# Side-chain swaps in a minibinder against tRNA pseudouridine synthase B

The target was tRNA pseudouridine synthase B from the Patescibacteria group.

Target sequence: MEQDLILIDKPKGITSFDVIRRLRRSYSSMHNGEKAPKIGHAGTLDPLATGLMVLGVGPGTKRLTELTKLDKEYIAEILIGESRTTSDMEGEVVEEKAVVEAVEILRSKISTALTEMIGELRLPVSAYSAIKVDGTPMYKRARMAEQKGEVVEDVPVRIMKVYEAKLLTVELYADRAVARVRFFVGSGTYIRSLAEELGRRLCYPACLHSLRRTKVGGFNIKDALQIEEVFKKAR

Starting binder sequence: QPPPQNKADYQQALMELYEEAESLQADTPDARWIRSLLRRYYEAVSRIPDDDFAAMDRILRQGQAYAGEWLREERERQRRERQ

Modelled complex:
């Protein structure tokens, strides 16, 4: 039975590309090496993130353009007291500032800052890079240019819509704090950017500690499959 | 092949290039770089707004150029080695 859409709970540590690649392999394995159908997704999740991916299969891929526009819900943990090169735990520490406020005061400040972040925010987002070559086979020259650090990146600014930003918990760990926040946001919102913005408003360096996407429009993580559960044979 | 009409078509084209490169079973620095590049381009396309076809086109064309060049060279190398 072919499905039009598949809901996946993406595990931590792999890319959205990896999810699709694994599913295409699984399909071929279960179908005597037959080429997998087209599979796309309606919104990337970075390796650090877990949670809901909505995939279109075959004809279902034509629905993905509209599904990408849907609002999303995330549960984020934001580390307050340090910033990192990647704005998440995969990067190196860039700046530190000990959190010395009583938890009750900090909770109030975070809650106020989150409320002030509701609405439209204009924040920078990294999109892609390109490499130029001349004179030799293109790919060899492009590879050598990358090794020399001759890569160009664009940093576009995007409007991000935050509909809800609810503080769930605040916990202190030595001289740091971790805020758990439920975000309900429009498409094209980067939670990593929201974590940095929260830090700016609190006058602390901050980064994204963990991220889980729990909803895409009306689709819910509770209905999602693990990757290995897709394409199981019927009994 | 019909031209890409949506983001999923761009993603599919990059995935198919990756799978084609992988099928040659090469493990040279160039082969590994081509697969890494196609993975990165797939992720870049996924982050581009769905209506920015010009940006997605640029990425796909560049991926096709690099991968196509490498595929032609690697297939010829493997053909010579079978003799």
């Amino acid at each position: 039975m072919e499905q039009d859409l598949i809901l996946i709970d993406k595990p931590k540590g792999i890319t959205s590309f990896d999810v699709i690649r694994r599913l295409r392999r699984s399909y071929s394995s279960m179908h005597n090496g037959e080429k997998a159908p087209k599979i796309g997704h309606a919104g990337t999740l970075d390796p650090l993130a877990t949670g809901l991916m909505v995939l279109g299969v075959g004809p279902g891929t034509k629905r993905l353009t509209e599904l990408t526009k849907l609002d999303k819900e995330y549960i984020a943990e934001i580390l307050i007291g340090e910033s990192r090169t990647t704005s998440d735990m995969e990067g190196e520490v860039v700046e530190e500032k000990a959190v010395v406020e009583a938890v009750e005061i900090l909770r109030s400040k975070i809650s106020t800052a989150l409320t002030e972040m509701i609405g439209e925010l204009r924040l920078p987002v990294s999109a892609y890079s390109a490499i130029k070559v001349d004179g030799t086979p293109m790919y060899k020259r492009a590879r050598m240019a990358e090794q020399k650090g001759e890569v160009v990146e664009d940093v576009p600014v995007r409007i991000m819509k935050v509909y809800e930003a609810k503080l769930l918990t605040v916990e202190l760990y030595a001289d740091r704090a971790v805020a758990r926040v439920r975000f309900f946001v429009g498409s094209g919102t980067y939670i990593r950017s929201l974590a940095e913005e929260l830090g700016r408003r609190l006058c602390y360096p901050a980064c994204l500690h963990s991220l889980r996407r729990t909803k895409v429009g009306g689709f819910n993580i509770k209905d999602a499959l693990q990757i290995e559960e897709v394409f199981k044979k019927a009994r | 092949q019909p031209p890409p009409q949506n983001k999923a078509d761009y993603q599919q084209a990059l995935m198919e290039l990756y799978e084609e490169a992988e099928s040659l079973q090469a493990d040279t620095p160039d082969a590994r770089w081509i697969r890494s590049l196609l993975r990165r381009y797939y992720e870049a396309v996924s982050r581009i707004p769905d209506d920015d076809f010009a940006a997605m086109d640029r990425i796909l064309r560049q991926g096709q150029a690099y991968a196509g060049e490498w595929l032609r060279e690697e297939r010829e190398r493997q053909r010579r080695e079978r003799q």

Nothing was measured in a lab: the structures were computed, and each effect was judged from how a prediction model rated the interface.

## I48L and D50L

The first mutant paired I48L with D50L in a binder loop, and its predicted affinity was far higher than that of the start. D50 had rested against the target's T68 alone, whereas L50 lay across T65, T68 and K69. Threonine methyl groups and the carbon stem of lysine offer a nonpolar surface, which probably suited leucine better than a charged aspartate.

L48 gave up the steady contact that I48 had made with the target's Y128, and the backbone of binder R47 gained a hydrogen bond to target Y190. The contacts pointed toward L50, but neither swap was tested alone. Both were carried forward in the running best.

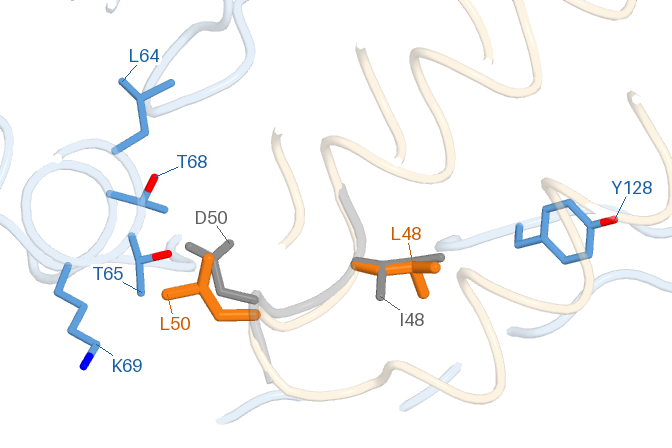
The D50L and I48L swaps near target L64, T65, T68, K69 and Y128, with old side chains in gray, new ones in orange and target residues in blue. The close-ups each come from a single predicted structure, whose polar contacts are dashed; only those that persist from model to model count as bonds in the text.

## A55E

Swapping A55 for glutamate in the binder's third helix raised predicted affinity. Neither the alanine in the running best nor the new glutamate held a steady contact with the target, and the hydrogen bond from binder R47 to target Y190 disappeared. The contacts therefore did not explain the gain. A55E joined the running best.

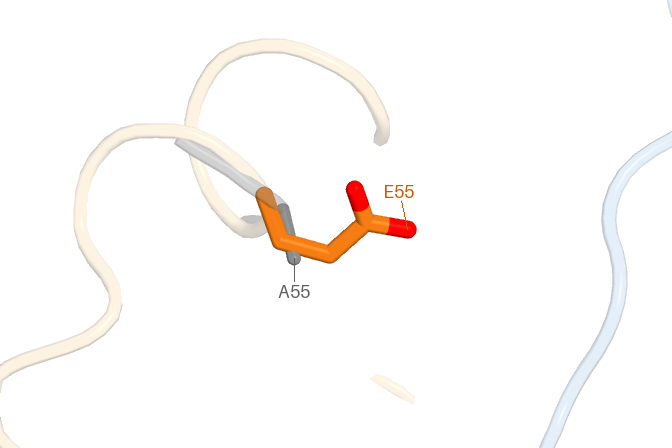
The A55E swap, with no target residue near enough to be drawn.

## D9G

With D9G in the first helix, predicted affinity was lower. D9 had formed a salt bridge, a pairing of opposite charges, with the target's K38, and glycine put nothing in its place. Other contacts shifted too: binder E43 gained a hydrogen bond to target T44, while binder E69 lost one to the backbone of target M138. The missing charge pair was a plausible cause, although glycine can also loosen a helix. The running best kept D9.

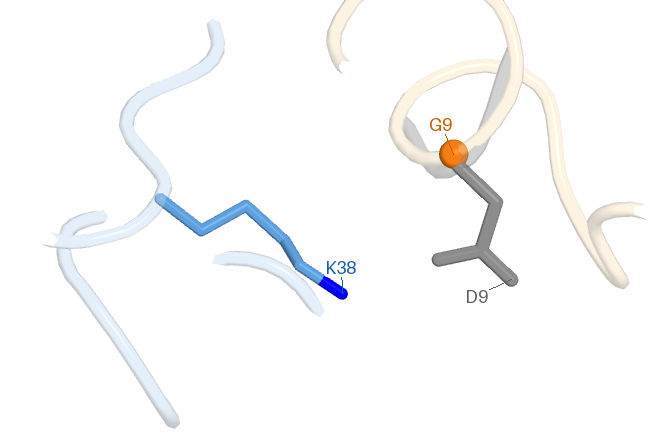
The D9G swap beside target K38.

## M15Y

The M15Y mutant, also in the first helix, had far lower predicted affinity. M15 had nestled among the target's F17, I20, R21 and R24, where a flexible, nonpolar chain could follow the hydrophobic side chains and arginine stems. The mutant could not be placed reliably on the target, so its contacts were unknown. A rigid ring with a polar tip may have been too bulky for that space. The swap was dropped.

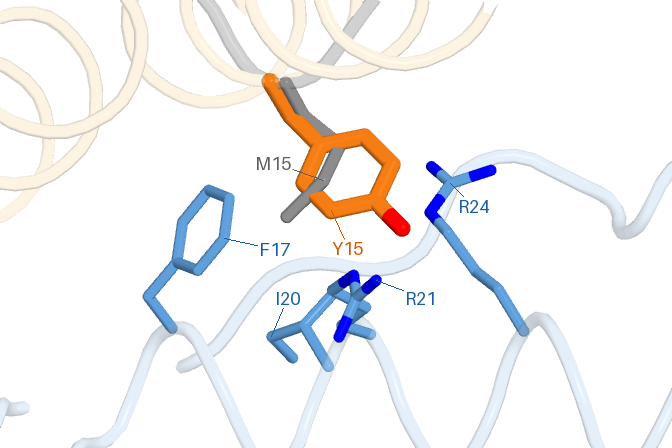
The M15Y swap among target F17, I20, R21 and R24.

## E16V and E43A

Combining E16V in the first helix with E43A in the second sent predicted affinity far lower. E16 had paired with the target's K35, and E43 had hydrogen-bonded to the backbone of target S16 and F17. A carboxylate can accept hydrogen bonds from backbone NH groups as well as attract lysine, and valine and alanine side chains can do neither. No dependable bound arrangement emerged, and the loss could not be divided between the swaps. Both glutamates stayed.

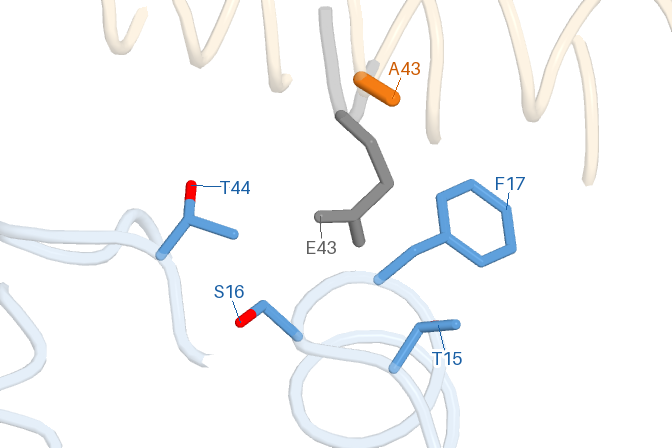
The E43A swap near target T15, S16, F17 and T44.

## E22K and Y42M

This mutant carried E22K in the first helix and Y42M in the second, and predicted affinity fell steeply. E22 had formed salt bridges with the target's R21 and R25, so lysine would have brought a positive charge toward two others. Y42 had leaned on target F17 and H41, and methionine lacked its flat aromatic face. Either change could have hurt, but the modelled complex was too uncertain to show how. Neither was kept.

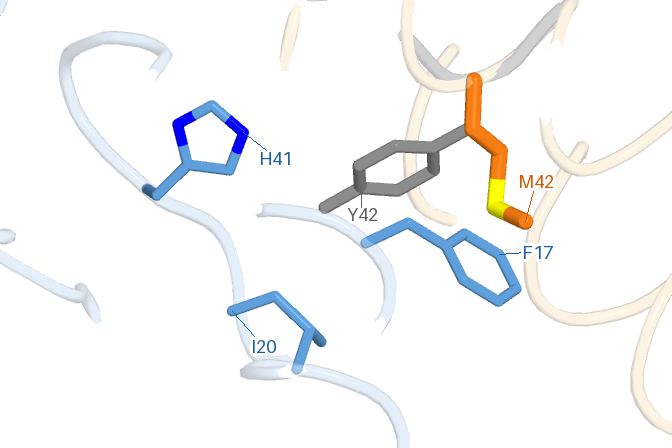
The Y42M swap, with the mutant laid onto the earlier design's pose, near target F17, I20 and H41.

## S46G

S46G, in the second helix, gave higher predicted affinity. Serine had hydrogen-bonded to the target's H41, while glycine only grazed target T44. Elsewhere, binder E43 settled against target T15, binder Y66 met target P137, and binder R47 regained its backbone hydrogen bond to target Y190. Some contacts with target Y128 and I131 were lost.

Removing the side chain may have let the binder seat itself more favorably, enough to outweigh a lost hydrogen bond. G46 became part of the running best.

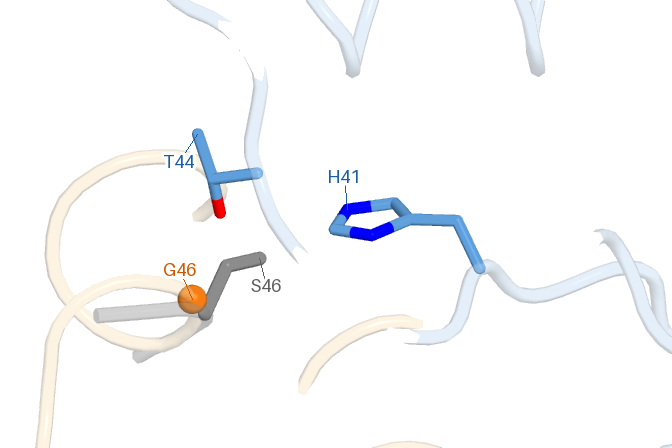
The S46G swap beside target H41 and T44.

## E19Q

After the E19Q swap in the first helix, predicted affinity was much lower. E19 had lain against the target's R21 and formed salt bridges with both R21 and R24. Glutamine, similar in size but neutral, touched and hydrogen-bonded to R24 only. New contacts from binder A44 and E55 to target Y128 did not compensate. Because the shape changed so little, the lost charge was the likeliest explanation. The running best retained E19.

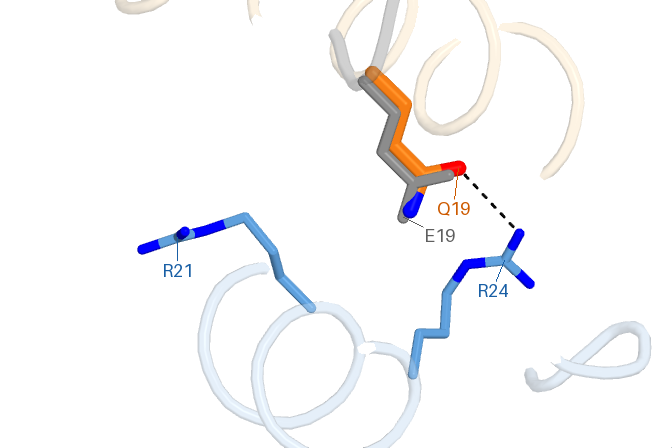
The E19Q swap facing target R21 and R24.

## P29A and L37F

Two swaps in the second helix, P29A and L37F, left predicted affinity essentially unchanged. Binder position 29 only brushed the target's R143, whether as proline or alanine. F37 made fuller contact with target I131 than leucine had, and contacts with target Y128 appeared, but binder W33 no longer rested on target Y139. These changes may have cancelled out, or each may have mattered little. The pair was not carried forward.

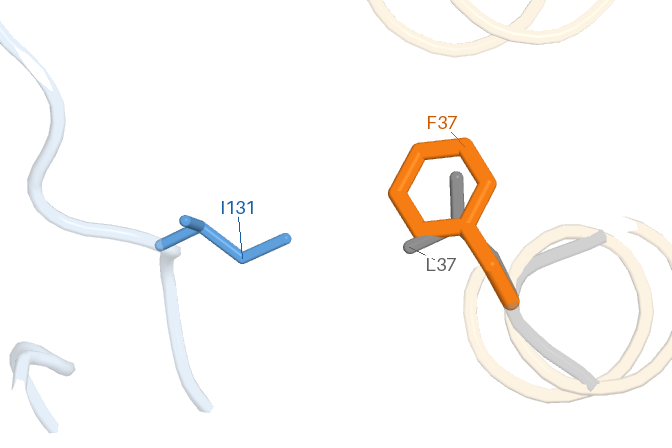
The L37F swap next to target I131.

## G46S and W70F

G46S in the second helix, together with W70F in the third, lowered predicted affinity. F70 still lay against the target's Y139, as tryptophan had, and binder E73 gained a salt bridge to target K140. The restored serine only skimmed target H41 and T44, and two contacts that had arrived with glycine vanished: binder E43 with target T15, and binder R47 with target Y190. Given the earlier S46G result, serine probably contributed to the decline, while the effect of W70F remained unresolved. The running best was unchanged.

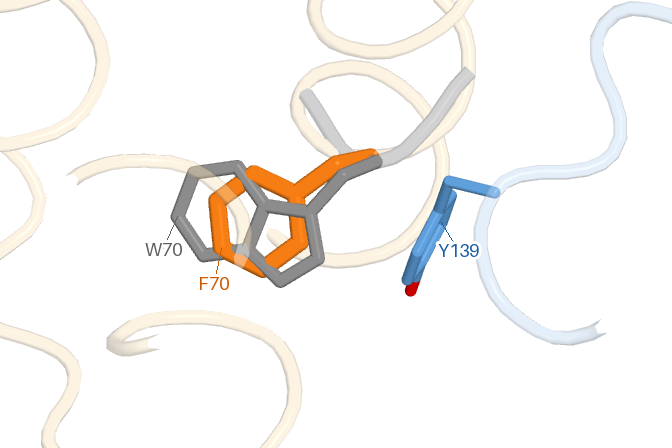
The W70F swap beside target Y139.

## Y42M

Made on its own, Y42M produced far lower predicted affinity. The tyrosine had sat against the target's F17 and H41, and with methionine the binder had no well-defined placement. This swap was thus sufficient for a large loss, suggesting that a flexible chain could not replace a broad ring there. It could also have accounted for the earlier result with E22K, leaving that charge reversal's own effect unknown. Y42 stayed.

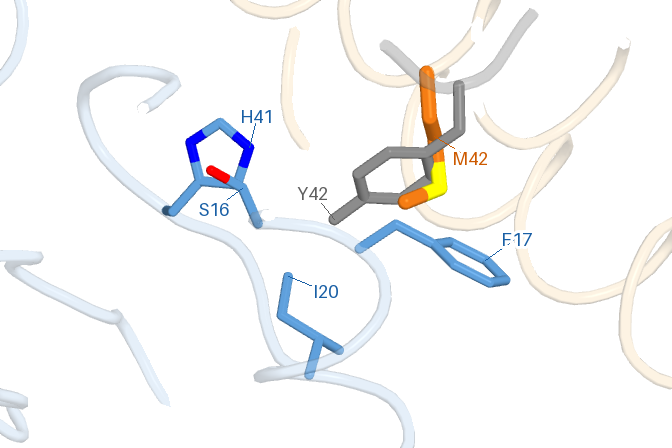
The Y42M swap near target S16, F17, I20 and H41.

## Y42F and L48F

Pairing Y42F with the loop swap L48F gave lower predicted affinity. F42 kept the contacts with the target's F17 and H41 and added I20, while F48 pressed against target Y128, which leucine had scarcely reached. The backbone of binder G46 also gained a hydrogen bond to target T44, although binder E19 stopped packing against target R21.

The added contacts did not bring a better prediction. The missing tyrosine hydroxyl or the bulkier loop residue might have been responsible, but the contacts did not settle it. Both swaps were set aside.

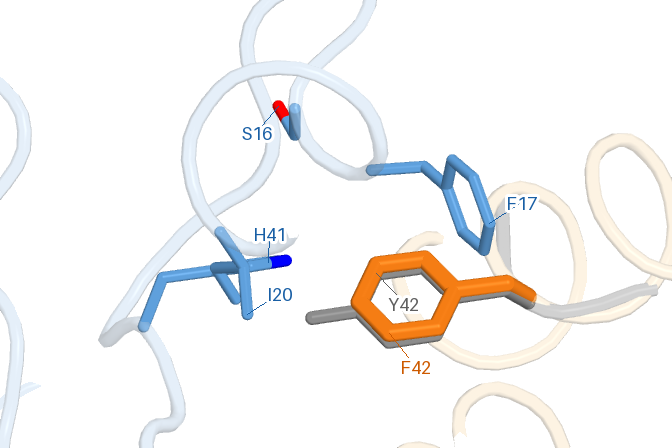
The Y42F swap near target S16, F17, I20 and H41.

## M15G

Predicted affinity dropped sharply with M15G. Glycine removed the side chain that had filled the space among the target's F17, I20, R21 and R24, and the prediction offered no trustworthy complex. Together with M15Y, this suggested a site sensitive to fit: tyrosine may have crowded it, whereas glycine would have left it empty and perhaps weakened the helix. Methionine remained in the running best.

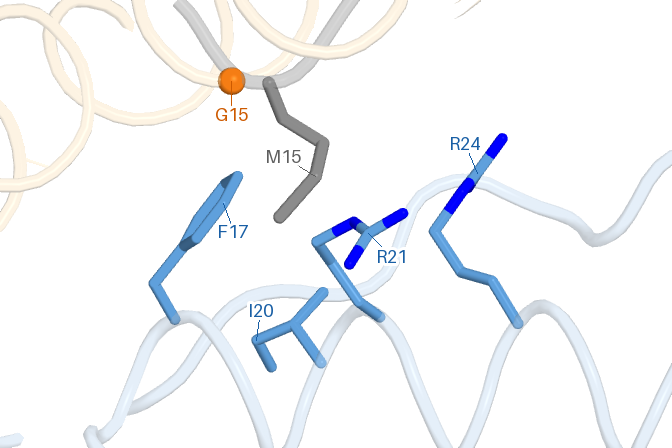
The M15G swap among target F17, I20, R21 and R24.

## R39L and E73D

The mutant with R39L in the second helix and E73D in the third came out far lower in predicted affinity. R39 had done two jobs, lying against the target's F17 and forming a salt bridge with its D18. E73 had touched and hydrogen-bonded to target Y139. Leucine could not supply the charge, and aspartate may have been too short to reach. With the binder's position uncertain and neither swap isolated, the cause stayed open. Neither was adopted.

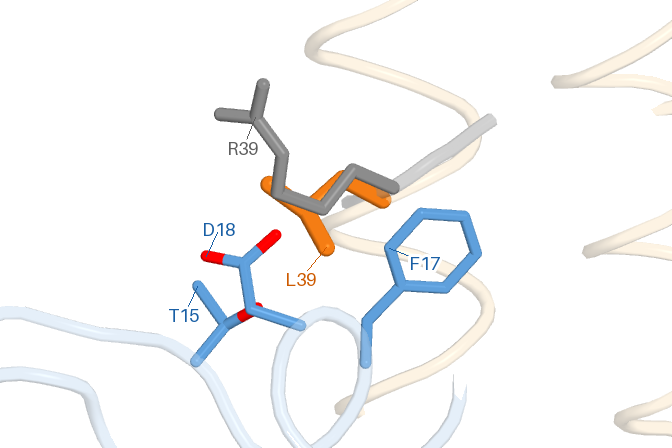
The R39L swap near target T15, F17 and D18.

## E19D

E19D in the first helix made predicted affinity far lower. Aspartate kept the negative charge and the salt bridge to the target's R24, but lost glutamate's contacts with target R21. The bridge between binder E16 and target K35 also disappeared. E19Q had preserved length and E19D charge, yet both lost R21, so the position seemed to need both properties to engage the two arginines. E19 was kept.

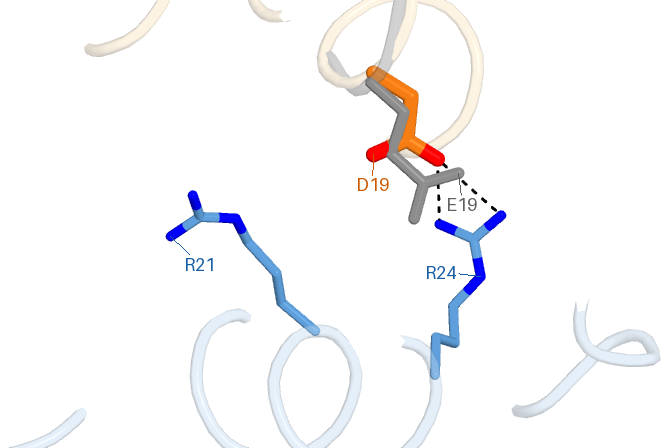
The E19D swap facing target R21 and R24.

## What this target wants from a binder

The best design overall carried S46G, I48L, D50L and A55E. Its predicted affinity was far higher than that of the start, and its interface was modelled with confidence.

Final binder sequence: QPPPQNKADYQQALMELYEEAESLQADTPDARWIRSLLRRYYEAVGRLPLDDFAEMDRILRQGQAYAGEWLREERERQRRERQ

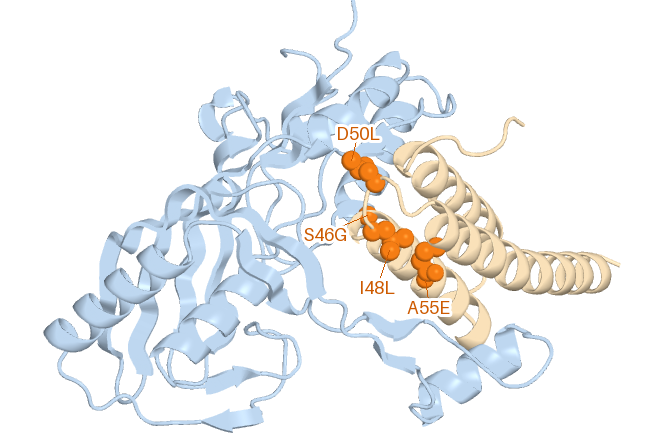
The whole final complex, with the target in pale blue, the binder in pale orange and the side chains that differ from the start as orange spheres.

The predictions most clearly favored three binder residues around the target helix bearing F17, R21 and R24. Position 15 did best with flexible, nonpolar methionine, position 19 with a glutamate long enough to bridge both arginines, and position 42 with an aromatic tyrosine against target F17 and H41. They also favored aspartate at binder position 9, opposite target K38, glycine over serine at 46 and, for unexplained reasons, glutamate at 55.

Evidence from paired swaps was less specific. It supported leucines at binder positions 48 and 50, the latter against target T65, T68 and K69, and argued for keeping the charged binder residues E16, R39, E43 and E73. Binder D30, W33, Y66 and E69 gathered around target Y139 but were never varied.

The predictions disfavored emptying or crowding binder position 15, neutralizing or shortening E19, and trading the ring at 42 for a chain. Extra aromatic contact with target I131 or Y128 brought no predicted gain in the pairs tried.